# Mutating a minibinder against a Rathayibacter PqqD family protein

The binder covers a largely nonpolar patch on the β-strands of its target, a PqqD family protein from an unclassified Rathayibacter, along with neighbouring loops that carry acidic side chains.

Target sequence, which may be one domain of the protein: MTTVDPGALDHAVWARSDQLAFVEDDTEAVLLDLLSPFPVPLVLKGTAHAIWRRLEHPSTTVEILAGLADEYGVPREVLEEDVLSFLLQLSTADVVHRLPSR

Starting minibinder, 87 residues: SKKIEVYIPAEPSAEEEFREVERLARRLFPGYEIRFRRVRRVNSRGEEADYLVVEFPDMEFTEENINRLFDFQREAMREAEEIRRRQ

Modelled complex:
Amino acid sequence: MTTVDPGALDHAVWARSDQLAFVEDDTEAVLLDLLSPFPVPLVLKGTAHAIWRRLEHPSTTVEILAGLADEYGVPREVLEEDVLSFLLQLSTADVVHRLPSR
Amino acid sequence: SKKIEVYIPAEPSAEEEFREVERLARRLFPGYEIRFRRVRRVNSRGEEADYLVVEFPDMEFTEENINRLFDFQREAMREAEEIRRRQ
Repeated sequence: MTTVDPGALDHAVWARSDQLAFVEDDTEAVLLDLLSPFPVPLVLKGTAHAIWRRLEHPSTTVEILAGLADEYGVPREVLEEDVLSFLLQLSTADVVHRLPSR
Repeated sequence: SKKIEVYIPAEPSAEEEFREVERLARRLFPGYEIRFRRVRRVNSRGEEADYLVVEFPDMEFTEENINRLFDFQREAMREAEEIRRRQ
């Protein structure tokens, strides 16, 4: 995996997969990719769940970072690498997709 | 208690699909309170799409119940697709 340049994805728009089954409560989400050859539930808790919740509607990387930074009371730079890494992991798992450029 | 929601993709104007999903939910989860609503969201292709949301206000978030809910969702999507194919 190539190293991620944080600035390169600032304006990328992320959306939840529409081929995804999920159940959710206040503390966690359990996701299942119905098209996966290995449909194993993915459990999201804590910060991962918070990122997931901010994708109820399509959102840019900058918007996700800003919302989490405000929620946690920290500068966005503190969260940037972890949030980007998580988004790319979700994209690799086909539960989140980067929308086409406008 | 916490609400559990299951999202099922639906076609616009899919009243028959909605009715079949409701029948299935009530058959598989007798004795549970079940609520249904429709929402519109932007899908992974950037297009607006409708979803049926099936809520279980009293269901506990346990491994057994989650597995039952996934089985329900999978079957509901299959039934909805079959209805669309007939049309």

The patch includes the target's Ala21, Phe22, Val23, Val30 and Leu32, with Asp18, Glu24, Asp25 and Glu28 around it. The binder meets this surface with its first two strands, its loops and its second helix. All structures and outcomes here are computed, not measured, so every statement about binding is a prediction. Each step mutates the current lead, initially the starting design, and is compared with it.

## Step 1: F61Y and R74D

The binder's loop residue Phe61 packs against the target's Val23, Glu24, Asp25, Glu28 and Val30, while Arg74 in helix 2 grazes Leu32 and Leu34. The variant ranks worse and is dropped.

Its model has no reliable binding position. Tyrosine adds a hydroxyl to a well-surrounded ring, and aspartate reverses a charge near an acidic surface; either could be responsible.

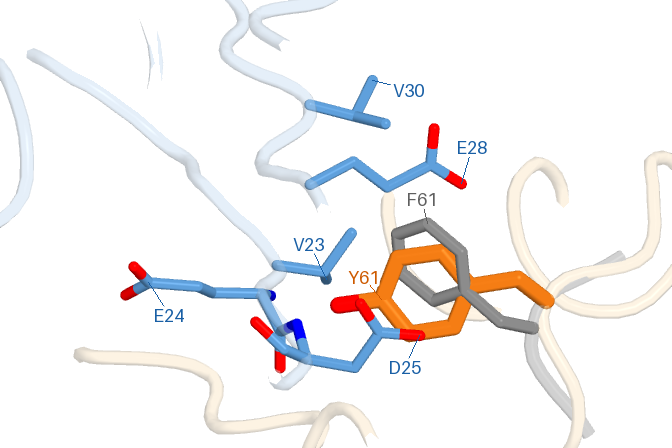
F61Y, overlaid on the earlier pose beside the target's Val23, Glu24, Asp25, Glu28 and Val30, with the old side chain gray, the new one orange and target residues blue. Each close-up shows one of several predicted models, with close polar atoms joined by dashes; a bond that most other predictions lack is treated as absent in the text.

## Step 2: V6L and M77H

Val6, in the binder's first strand, lightly touches the target's Phe22 and Val23, and Met77 in helix 2 rests on Leu34. The pair is predicted to be beneficial and becomes the current lead.

Leu6 now packs against the target's Val23, whereas His77 makes no lasting contact. The longer leucine may fill the space beside the patch better, although its effect is not isolated.

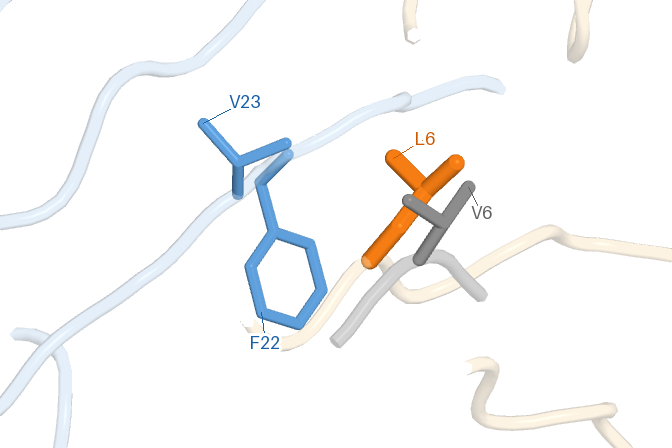
V6L beside the target's Phe22 and Val23.

## Step 3: E5Q and F70Y

The binder's Glu5, in strand 1, lies near the like-charged Glu24 of the target. Phe70 in helix 2 covers the target's Ala21, Phe22, Val23, Val30 and Leu32. This combination ranks far worse, so the lead stands.

The binder is no longer placed with confidence. Glutamine should ease the repulsion, which casts suspicion on the tyrosine: its hydroxyl may lack room or a hydrogen-bond partner on this nonpolar surface.

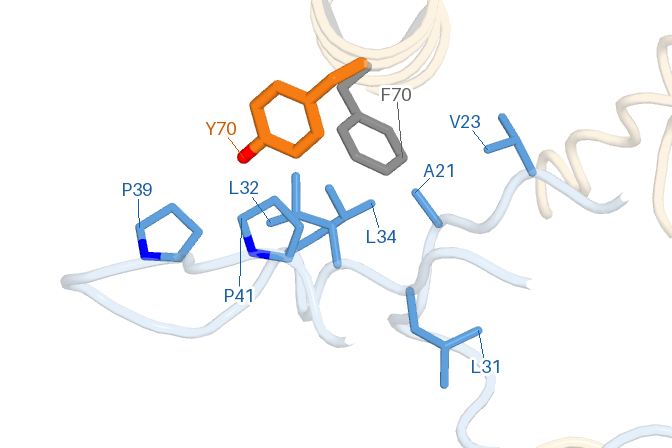
F70Y, overlaid on the earlier pose near the target's Ala21, Val23, Leu32 and Leu34.

## Step 4: F70L and R74N

Both mutations fall in helix 2, where Phe70 spans the patch and Arg74 brushes the target's Leu32, Leu34 and Pro39. They are predicted to be deleterious and are discarded.

No dependable complex emerges. Leucine is nonpolar but lacks the broad, flat face of phenylalanine, so it may leave part of the patch uncovered. Asparagine also removes reach and charge.

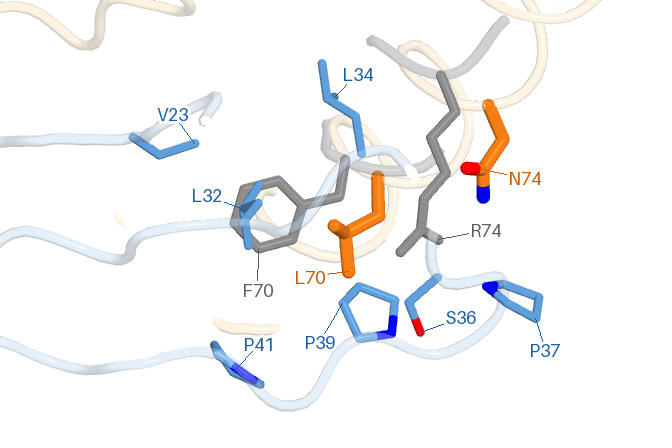
F70L and R74N near the target's Val23, Leu32, Leu34 and Pro39.

## Step 5: P9A and Q73L

Pro9 in the binder's first strand just reaches the target's Asp18, and Gln73 in helix 2 lies against Ala21. The result ranks worse and is not kept.

The docking becomes uncertain, which these modest contacts do not explain. Alanine may loosen a backbone that proline restrains, and leucine cannot form glutamine's side-chain hydrogen bonds.

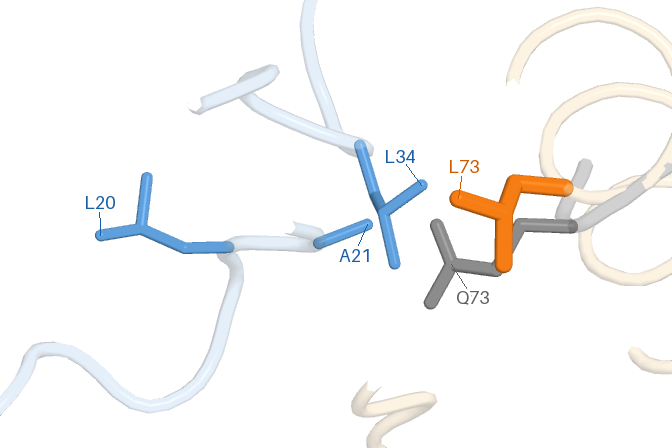
Q73L near the target's Leu20, Ala21 and Leu34.

## Step 6: F70Y and R74V

The binder's Phe70, on the nonpolar patch, again becomes tyrosine, now with valine replacing Arg74 at the fringe by the target's Leu32, Leu34 and Pro39. The prediction is deleterious, and the lead is unchanged.

The binding position is unresolved. Tyr70 has now fared poorly with different partners, strengthening the case against its hydroxyl, though β-branched valine is also a poor helix former.

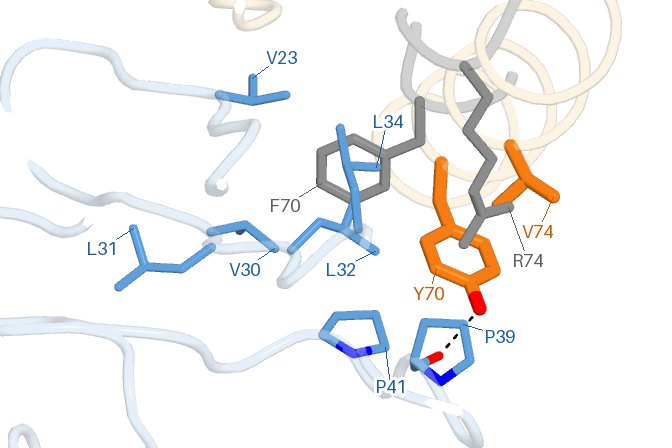
F70Y and R74V near the target's Val23, Val30, Leu32 and Leu34.

## Step 7: I4Y and I66D

Ile4 in the binder's first strand contacts the target's Val23, and Ile66 in helix 2 contacts both Val23 and Val30. The variant ranks far worse and is set aside.

No credible pose remains. Pressing aspartate against valines would strip water from a charge without compensation, a likely cost. The bulky tyrosine may also crowd the strand's edge.

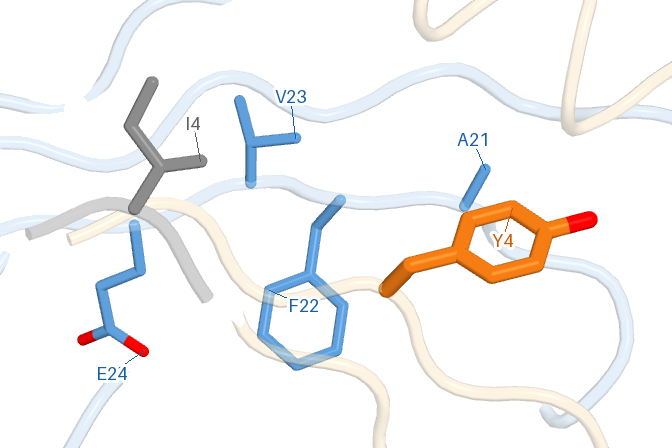
I4Y, overlaid on the earlier pose near the target's Phe22, Val23 and Glu24.

## Step 8: L69V and R74H

In the binder's second helix, Leu69 packs against the target's Val23, and Arg74 skims Leu32, Leu34 and Pro39. Together the mutations rank worse, leaving the lead in place.

The interface is not modelled reliably. The shorter valine may fall short of the target's Val23. Every Arg74 replacement has accompanied a mutation on the patch, so the arginine's own importance is unknown.

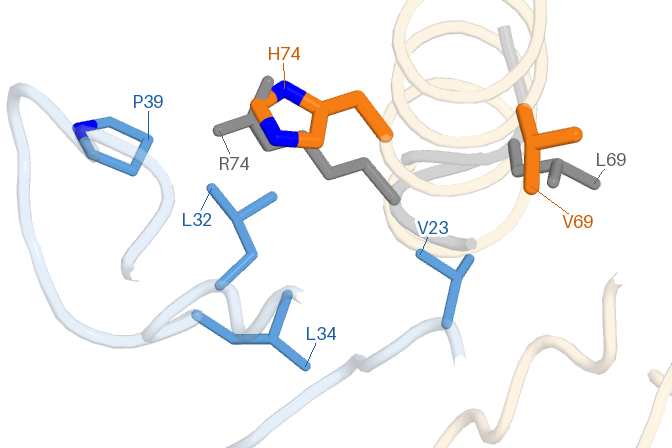
L69V and R74H near the target's Val23, Leu32, Leu34 and Pro39.

## Step 9: F61M and F70W

The binder's Phe61 and Phe70 both touch the target's Val23 and Val30, the first extending toward the acidic loop and the second toward Leu32. Replacing both is predicted to be deleterious, and neither mutation is retained.

The complex is poorly defined even though both residues stay hydrophobic. Shape probably matters: methionine trades a rigid ring for a flexible chain, and tryptophan may be too large.

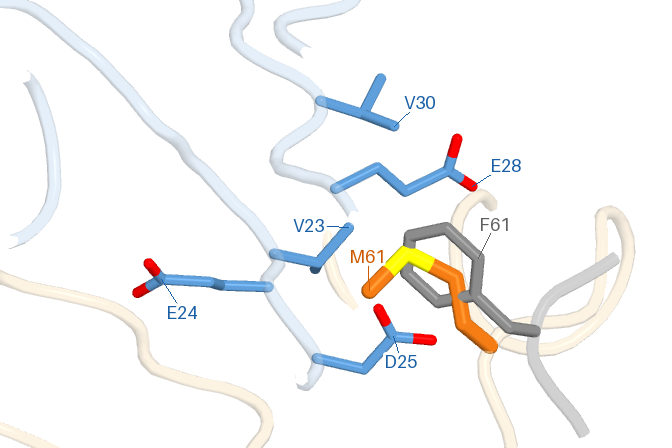
F61M beside the target's Val23, Glu24, Asp25, Glu28 and Val30.

## Step 10: F61Y and I66M

The binder's loop residue Phe61 and helix residue Ile66 share the target's Val23 and Val30 as packing partners. This variant ranks far worse and is abandoned.

Its placement on the target is doubtful. An added hydroxyl and the loss of isoleucine's branched shape may together disturb a closely fitted cluster, but their effects cannot be separated.

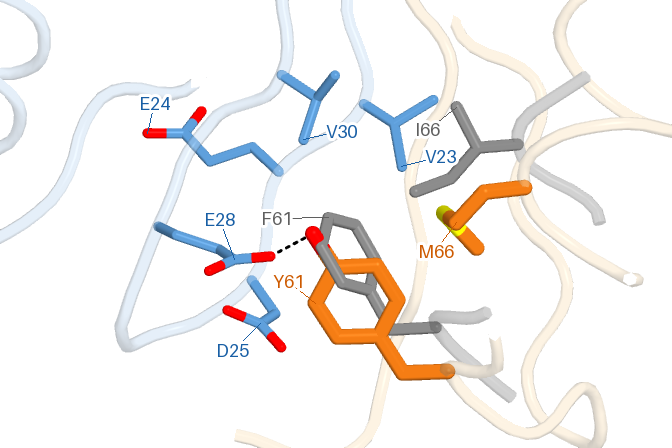
F61Y and I66M around the target's Val23, Asp25, Glu28 and Val30.

## Step 11: E5Q and Y51P

The binder's Glu5 sits near the target's Glu24, and Tyr51 in strand 3 leans on Asp18. The pair ranks worse, so the current lead carries on.

No trustworthy pose is found. Proline removes both the aromatic ring and a backbone NH, and may disrupt the binder's sheet. Gln5 has appeared only in poorer variants, so a cost from it cannot be excluded.

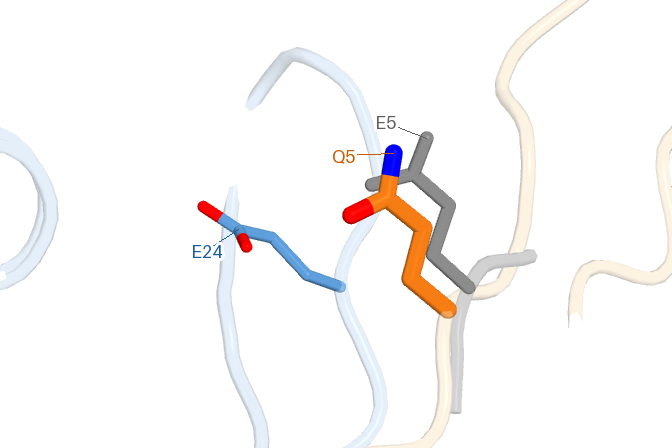
E5Q, overlaid on the earlier pose beside the target's Glu24.

## Step 12: E5F and V42L

Glu5 of the binder neighbours the target's Glu24, while Val42 in strand 2 packs against Pro58. The mutations are predicted to be neutral and are not carried forward.

Phe5 packs on the target's Phe22, and Leu42 keeps the Pro58 contact. The binder's Gln73 gains a hydrogen bond to the Phe22 backbone, but its Asn43 stops packing on Asp18. Gains and losses may cancel; in this pairing, removing the like charge brings no net benefit.

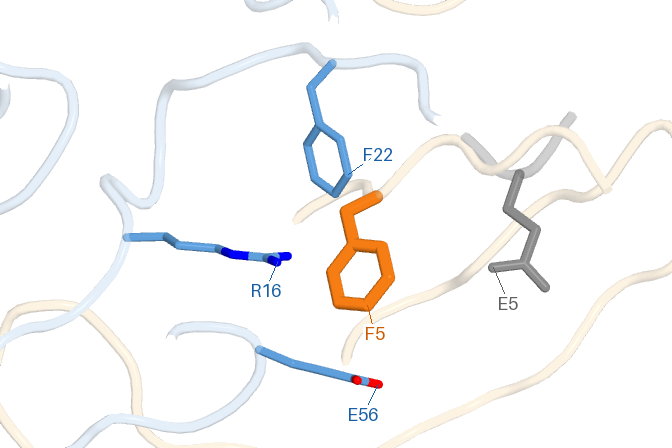
E5F near the target's Arg16, Phe22 and Glu56, with the old binder overlaid on the new pose.

## Step 13: K3P and P57E

Both positions lie in binder loops: Lys3 grazes the target's Glu24 and Asp25, and Pro57 has no persistent target contact. The variant ranks better and takes over as the current lead.

The new residues touch the target no more than the old ones, but contacts shift elsewhere. The binder's Lys2 gains packing on the target's Asp26 and Pro9 on Leu34, while Ile4 loses its packing on Val23. The hydrogen bond to the target's Asp18 passes from Ser44 to Asn43. The benefit is probably indirect, perhaps from proline stiffening the approach to strand 1.

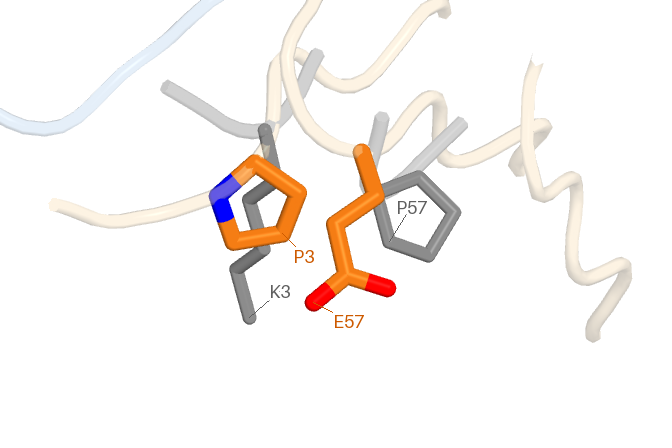
K3P and P57E, with no target residue close enough to be drawn.

## Step 14: Y7H and I8L

In the binder's first strand, Tyr7 packs on the target's Phe22 and shares a backbone-to-backbone hydrogen bond with it, while Ile8 makes no stable contact. The mutations are predicted to be beneficial, and both enter the lead.

His7 preserves both interactions, suggesting that a smaller ring suffices, and Leu8 just reaches the target's Leu20. The binder's Gln73 gains packing on Leu34, and the hydrogen bond to Asp18 returns from Asn43 to Ser44. These small adjustments do not clearly explain the gain.

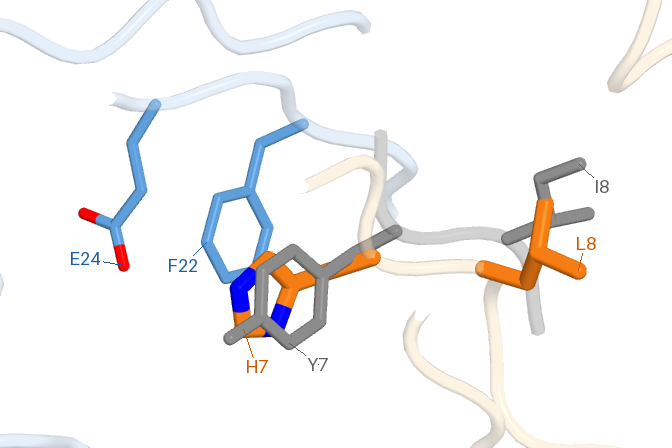
Y7H and I8L near the target's Phe22 and Glu24.

## Step 15: L6V and R41E

The binder's Leu6 now only brushes the target's Phe22 and Val23. Arg41 in strand 2 packs against the target's Glu56 and His57, close to the like-charged Arg16. The result ranks far worse and is rejected.

The model loses a well-defined pose. Glutamate would relieve repulsion from the target's Arg16 but introduce it at Glu56, which may matter more. Reverting to Val6 may also undo part of the gain from step 2.

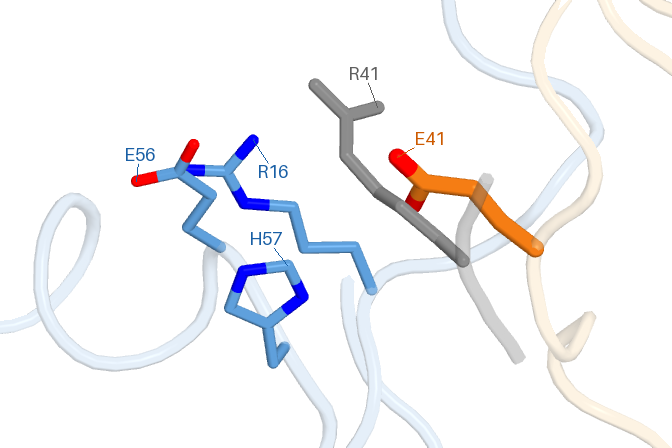
R41E among the target's Arg16, Glu56 and His57.

## Step 16: I4T and Y51W

Ile4 in the binder's first strand now lightly touches the target's Val23 and Glu24, and Tyr51 in strand 3 only grazes Asp18. This pair ranks better and becomes the current lead.

Thr4 keeps the light contacts, while Trp51 packs on the target's Asp18 and Phe22. The larger ring plausibly bridges a gap, although threonine, a good strand former, may contribute. Asn43 takes back the hydrogen bond to Asp18 from Ser44, and the binder's Gln73 loses its packing on Ala21 and Leu34.

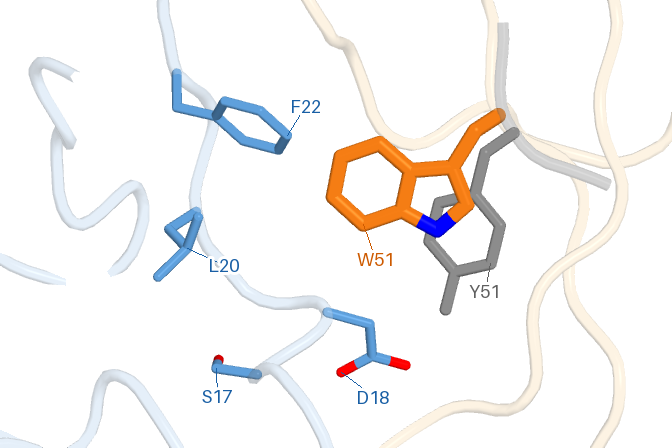
Y51W near the target's Ser17, Asp18, Leu20 and Phe22.

## The resulting design

The best design is the lead from step 16, carrying K3P, I4T, V6L, Y7H, I8L, Y51W, P57E and M77H. It ranks far better than the starting design, and its interface is predicted with confidence.

Final sequence: SKPTELHLPAEPSAEEEFREVERLARRLFPGYEIRFRRVRRVNSRGEEADWLVVEFEDMEFTEENINRLFDFQREAHREAEEIRRRQ

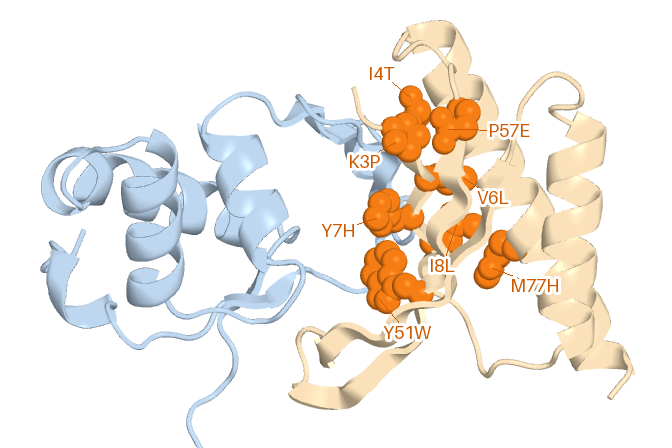
The final complex, with the target pale blue, the binder pale orange and side chains that differ from the start shown as orange spheres.

## What this target wants from a binder

The predictions favor a closely fitted nonpolar cluster over the target's Val23 and Val30, formed by the binder's Phe61, Ile66, Leu69 and Phe70. Every variant altering this cluster ranks worse, though always with two mutations at once. Added hydroxyls, buried charge and even hydrophobic replacements of a different shape are best avoided there.

Beside the cluster, the models favor an intact first strand, with backbone hydrogen bonds from the binder's Glu5 to the target's Glu24 and from His7 to Phe22. Leucine at binder position 6, a ring at 7 and Pro9 against the target's Leu20 and Leu34 suit this edge. Position 51 appears to want a large aromatic reaching the target's Asp18 and Phe22, rather than proline.

At the rim, the predictions favor the binder's Arg41, which forms a salt bridge with the target's Glu56, over an acidic residue. They also retain a nonpolar residue at 42 against the target's Pro58, and a small polar residue at 43 or 44 to hydrogen-bond with Asp18. The predicted gains come from mutations around the nonpolar cluster that leave the cluster itself intact.